# Mutating a helical minibinder against a mycobacterial regulator

The target was a putative transcriptional regulator from Mycobacteriaceae, or possibly one domain of it. Its site was a largely hydrophobic surface of helices and connecting loops.

Target sequence: MDDLARISGISARNIRAYRERGLLDPPRRVGRSAYYGEAHLAQLAAVSQLLGKGFSSAHIAEFFAGLRGGRSLADVLGIPPTAVGQQIRRLQIAPSHPDVATLVSHGLARVVDGSVALTDPVLAEVVDRVADQPLWVHTIAQVVATTDAAIDALAESAVGTVTENLTAQPESDNRELSRAVLSSLLDQAVKQAAAIA

Starting binder: SRAEKEFLEEMIEYIEELIEILENLMAELKRSSSPEDRKKYRKYRHQLEFYEEMLEEVEAMLAEVEREMREEEEEEDD

Predicted structure:
Amino acid sequence: MDDLARISGISARNIRAYRERGLLDPPRRVGRSAYYGEAHLAQLAAVSQLLGKGFSSAHIAEFFAGLRGGRSLADVLGIPPTAVGQQIRRLQIAPSHPDVATLVSHGLARVVDGSVALTDPVLAEVVDRVADQPLWVHTIAQVVATTDAAIDALAESAVGTVTENLTAQPESDNRELSRAVLSSLLDQAVKQAAAIA
Amino acid sequence: SRAEKEFLEEMIEYIEELIEILENLMAELKRSSSPEDRKKYRKYRHQLEFYEEMLEEVEAMLAEVEREMREEEEEEDD
């Protein structure tokens, strides 16, 4: 403590106050002893400069809690964790629209803060770039409606076959294999259908 | 010192991540005319301004540390 105060030029009282307010990381402990190192000196210098420029100690403490303590970026910004992890892409369509209800019921969309967002990131990116989002949402909903029963049948058949043949496998492995086989077949079938159309 | 340089670089990287998240959120909200989304946009804009100011100060601190390290190298060479 006294060496940190002497080298930094900050009083021992202020250093203790910084520790209590979360502006200075805890010391490294060796046995019963506490040691402050060069990283603590760097932090004190940064804190002193930021405070001198008028930055709030509360905001600086939250920043350092995120930097050193693994606090989420969402907590530092004061926003819901879903906003950070999901990159909200809000569509220009009313949540009450029947096409939205279709997508929500199939897990392809959700309503977030009164706005519609697609759940698949690739699909969301594509629809985000188009001028007529309601048209694209309607087209997706029609694809869902015309393929829903067939997809259910394919999924039941693939999972049923994998489960019957691979009885020693965990359910998650069987689900993943079923998805991989179906995805490969669908990729080829779509390519062939597009070439004929 | 090298420790100071590394610490300030860590701060800069973290501040830049916060700025990127805010910019992405603001870009999405800018396309909405909802009064609720406009309020969120203004909130995120104030946060963005805060972290942009912090970035400027920390970059200035890094530049000063790098200047001091160059001066130390010149003294050792003499």

The binder's first helix lay against target Ala42, Phe63, Leu73 and Leu77, while its second covered target Leu50 and Phe55. Every structure and binding outcome here came from computation, not experiment.

## 1. Positions 54 and 57

We began with binder methionine 54 to phenylalanine and glutamate 57 to tyrosine. Both original residues touched target Phe55, the methionine also meeting Phe63 and the glutamate Lys53. Computed binding went down. Both rings added target Leu50, and the tyrosine Gln49, so broader contact did not mean better fit.

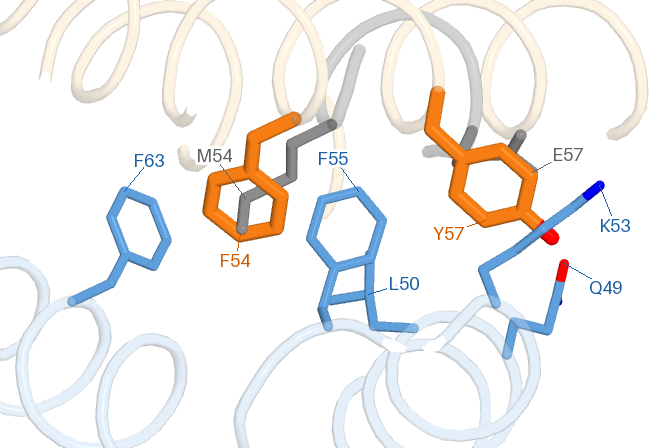
Binder Phe54 and Tyr57 (orange, old side chains gray) with target Leu50, Lys53 and Phe55 (blue). In every panel, a dashed line is a polar contact in that particular model; the text counts only contacts that most of the models share.

## 2. Positions 15 and 25

Binder isoleucine 15, against target Phe63, went to methionine, and leucine 25, grazing target Ile79 and Ala83, to isoleucine. The modelled interaction held steady. These conservative mutations kept the same contacts.

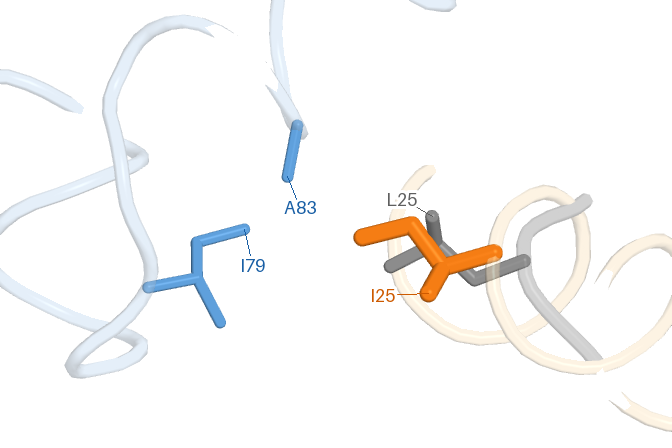
Binder leucine 25 to isoleucine, beside target Ile79 and Ala83.

## 3. Positions 10 and 21

This variant changed binder glutamate 10 to threonine and isoleucine 21 to leucine. The glutamate touched target Leu67 and paired with Arg68; the isoleucine met target Leu73 and Leu77. Predicted binding scarcely moved. The salt bridge disappeared while binder Leu21 added target Val84, so either the effects cancelled or neither mattered much.

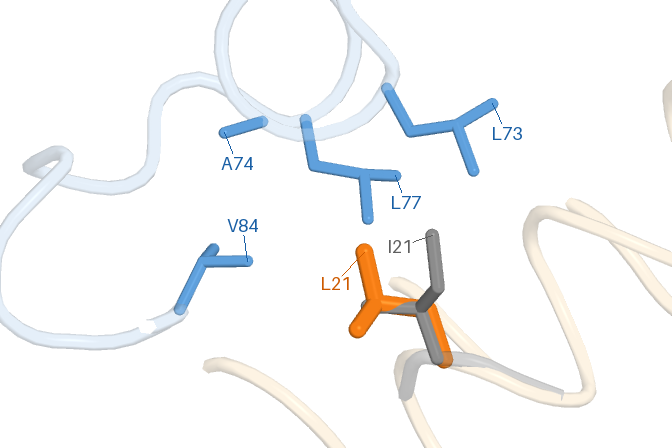
Binder isoleucine 21 to leucine, with target Leu73, Leu77 and Val84.

## 4. Positions 17 and 50

Binder glutamate 17, brushing target Leu73, went to alanine, and phenylalanine 50, against target Phe55 and His59, to tyrosine. Predicted stability was about the same. The tyrosine hydrogen-bonded to His59, perhaps merely replacing a bond to water.

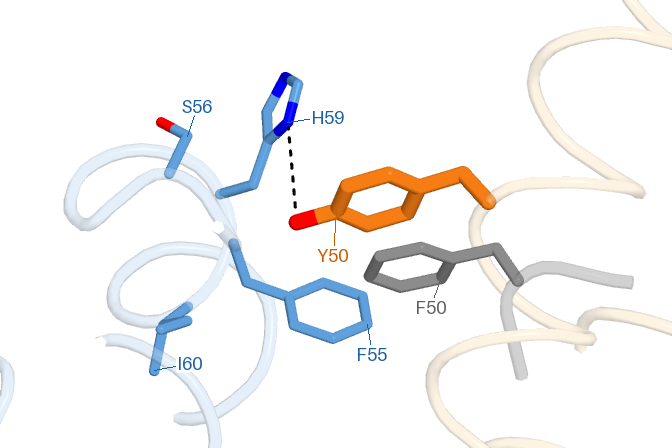
Binder phenylalanine 50 to tyrosine, near target Phe55 and His59.

## 5. Positions 37 and 51

Next came binder aspartate 37 to tyrosine and tyrosine 51 to isoleucine. The aspartate had no lasting target contact, whereas Tyr51 rested on target Leu77. By the model, this variant was far less likely to bind. It could not be placed reliably; losing the ring may have undermined packing, but neither mutation was tested alone.

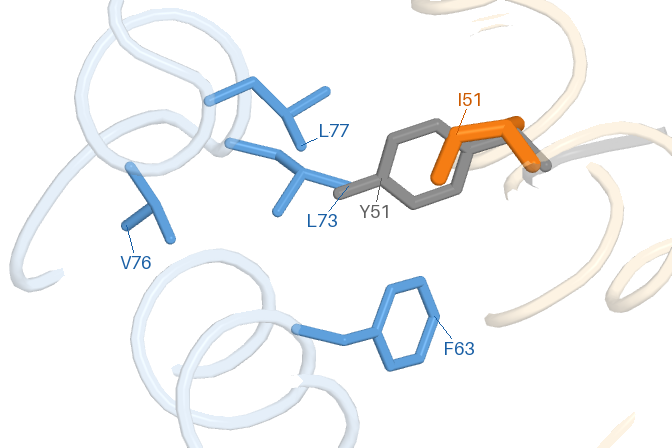
Binder tyrosine 51 to isoleucine, with target Phe63 and Leu77.

## 6. Positions 8 and 18

Binder leucine 8, skimming target Ala46, went to arginine, and leucine 18, nestled among target Phe63, Leu73, Val76 and Leu77, to phenylalanine. The pair was predicted to destabilize the complex severely. No trustworthy arrangement emerged. The ring may have crowded that hydrophobic patch, though the new charge could also be responsible.

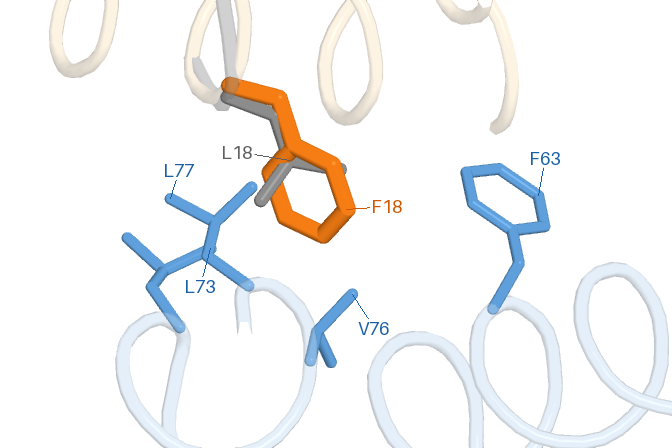
Binder leucine 18 to phenylalanine, overlaid on the earlier pose, with target Phe63, Leu73, Val76 and Leu77.

## 7. Positions 25 and 47

Here binder leucine 25, at the fringe of target Ile79 and Ala83, went to phenylalanine, and glutamine 47, hydrogen-bonded to target Leu77's backbone, to aspartate. Computed binding stayed level. The ring settled onto Ile79 and Ala83, and binder Tyr44 bonded to target Gly78's backbone, possibly offsetting the glutamine's lost bond.

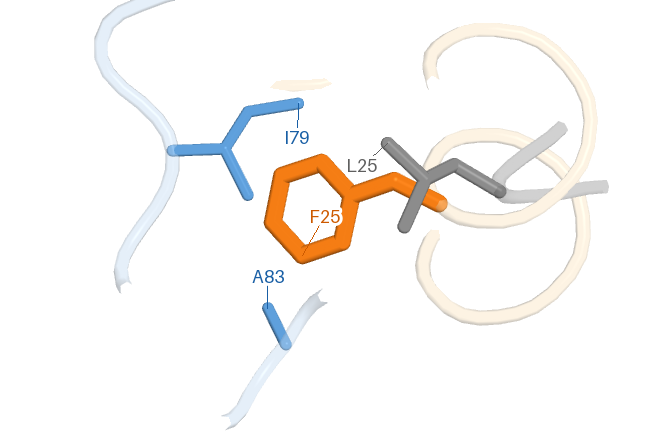
Binder leucine 25 to phenylalanine, beside target Ile79 and Ala83.

## 8. Positions 29 and 40

Binder leucine 29 to aspartate and lysine 40 to tyrosine altered residues without persistent target contacts. The modelled interaction was essentially unchanged. Neither replacement engaged the target, although binder Lys43 gained a hydrogen bond to target Gly78's backbone.

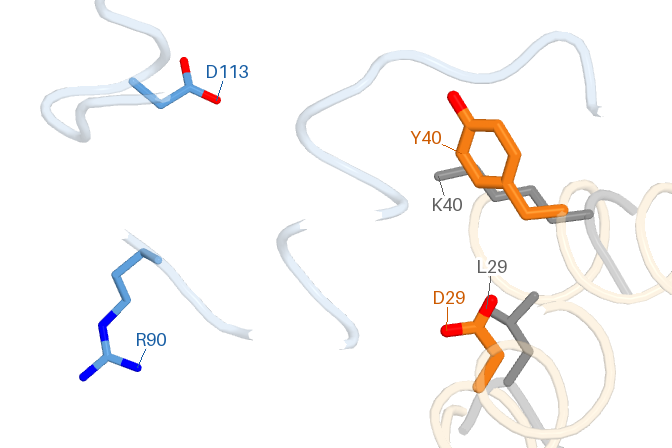
Binder mutations to Asp29 and Tyr40, with target Arg90 and Asp113.

## 9. Positions 17 and 25

Binder glutamate 17 went to glutamine and leucine 25 to arginine. The former only brushed target Leu73, the latter Ile79 and Ala83. Computed binding went up, and this variant replaced the starting design as the incumbent. Both new residues packed against those neighbours, while binder Leu18 lost target Phe63 and Val76. A neutral amide and arginine's long aliphatic stem plausibly suited this nonpolar surface, though their contributions were not separated.

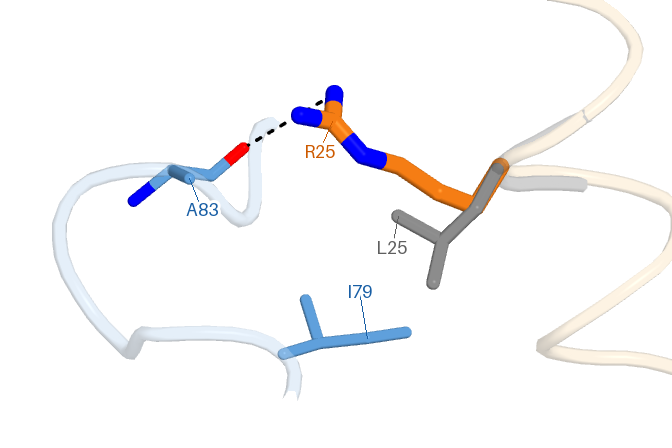
Binder leucine 25 to arginine, beside target Ile79 and Ala83.

## 10. Positions 21 and 24

Binder isoleucine 21, on target Leu73 and Leu77, went to valine, and asparagine 24, with no regular target partner, to methionine. Predicted stability roughly matched the incumbent's. Valine kept both contacts, and methionine reached target Thr119 without evident benefit.

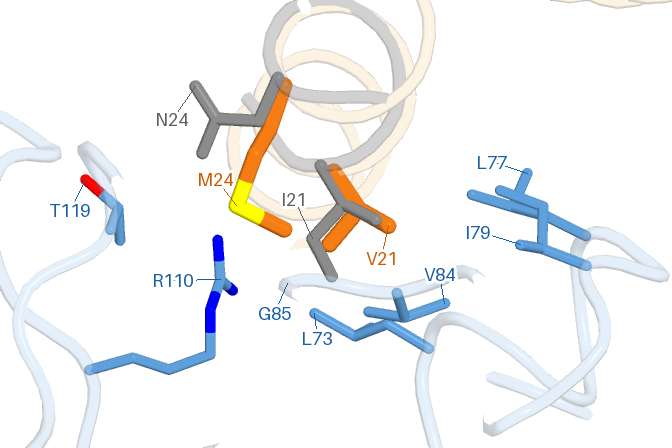
Binder mutations to Val21 and Met24, with target Leu73, Leu77 and Thr119.

## 11. Positions 28 and 54

Binder glutamate 28, off the interface, went to lysine, and methionine 54, against target Phe55 and Phe63, to phenylalanine. The modelled interaction got weaker. The ring again added target Leu50, but among other shifts binder Arg25 lost target Ile79, which may have contributed.

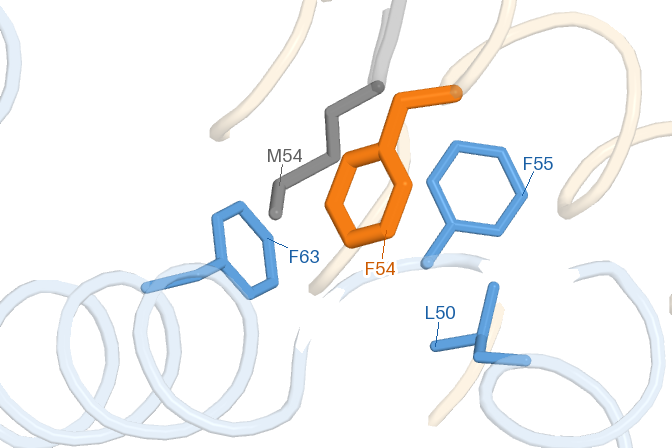
Binder methionine 54 to phenylalanine, with target Leu50, Phe55 and Phe63.

## 12. Positions 24 and 28

This variant combined binder asparagine 24 to methionine with glutamate 28 to lysine; neither original residue consistently touched the target. It was predicted to destabilize the complex. The binder shifted and its lysine grazed target Glu125, but the contacts offered no clear explanation.

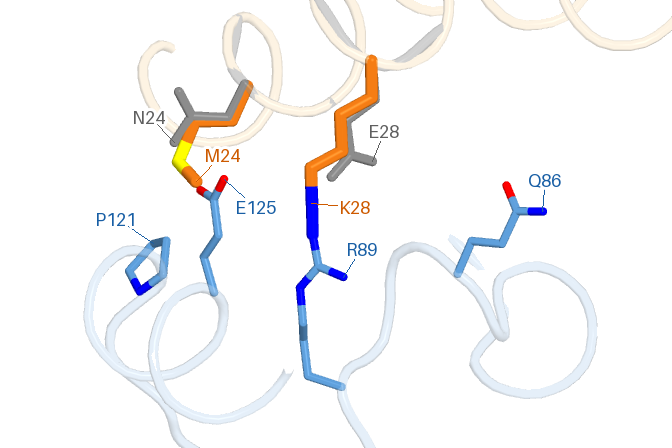
Binder mutations to Met24 and Lys28, with target Gln86, Arg89 and Glu125.

## 13. Positions 7 and 53

Binder phenylalanine 7, against target Ala42, Gln43 and Phe64, went to leucine, and glutamate 53, on target Phe55, to arginine. The modelled interaction got stronger, making this the incumbent. Leucine gave up Phe64, arginine kept Phe55, and binder Met61 lost target Ala46. Contacts alone did not explain the gain; an easier fit for leucine or reduced negative charge might have helped.

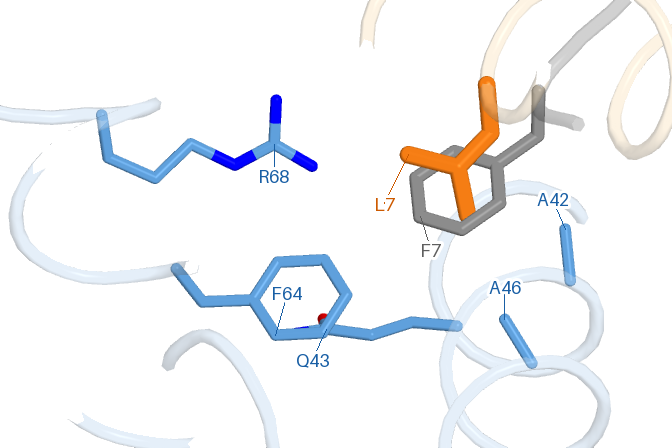
Binder phenylalanine 7 to leucine, with target Ala42, Gln43 and Phe64.

## 14. Positions 21 and 24

Binder isoleucine 21 to valine and asparagine 24 to methionine returned on the new incumbent. The isoleucine now touched target Leu73, Leu77 and Val84; the asparagine remained unengaged. Computed binding hardly changed. Valine lost Val84, suggesting a dispensable contact, and methionine found no lasting partner.

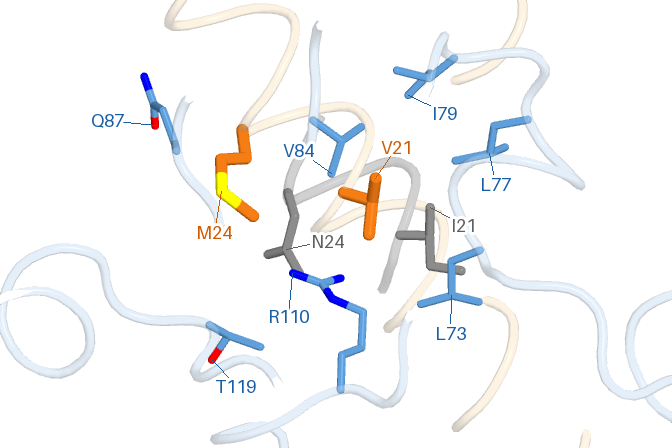
Binder mutations to Val21 and Met24, with target Leu73, Leu77 and Val84.

## 15. Positions 25 and 54

Binder arginine 25, on target Ile79 and Ala83, went to alanine, and methionine 54, on target Phe55 and Phe63, to phenylalanine. By the model, binding was about as likely, and the incumbent stayed. Alanine merely grazed Ile79, while the ring added target Leu50 and binder Met61 regained target Ala46, perhaps compensating.

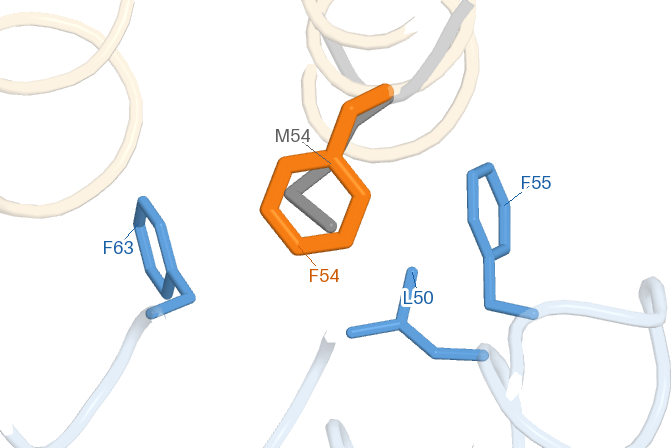
Binder methionine 54 to phenylalanine, beside target Leu50, Phe55 and Phe63.

## What this target wants

Variant 13 was best overall, carrying binder Leu7, Gln17, Arg25 and Arg53. Its computed binding was far better than the starting design's, with a confidently modelled interface.

Final binder: SRAEKELLEEMIEYIEQLIEILENRMAELKRSSSPEDRKKYRKYRHQLEFYERMLEEVEAMLAEVEREMREEEEEEDD

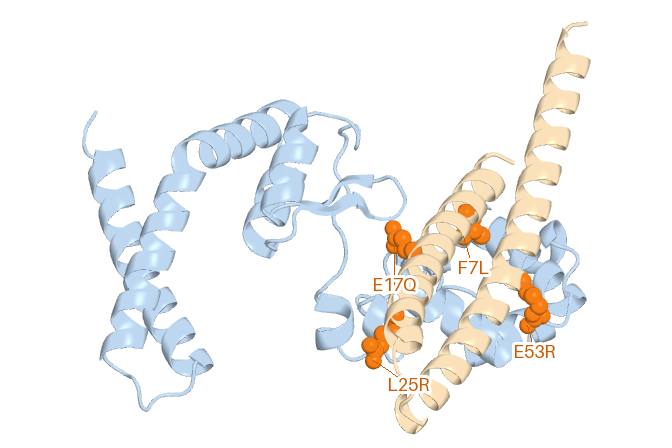
The final complex, with the target pale blue, the binder pale orange and mutated side chains as orange spheres.

The predictions favored a hydrophobic centre, with binder Met11, Tyr14, Ile15, Leu18, Ile21, Leu22 and Tyr51 covering the patch around target Phe63, Leu73 and Leu77, and binder Phe50 and Met54 against target Phe55. Gains came in pairs around that centre: a neutral amide at binder position 17 with arginine at 25, and a smaller aliphatic residue at 7 with arginine at 53.

They strongly disfavored binder Phe18 with Arg8, and Ile51 with Tyr37. Both variants with binder Lys28 lost ground, and none with binder Phe54 improved, so adding bulk simply to touch more of this target was not favored.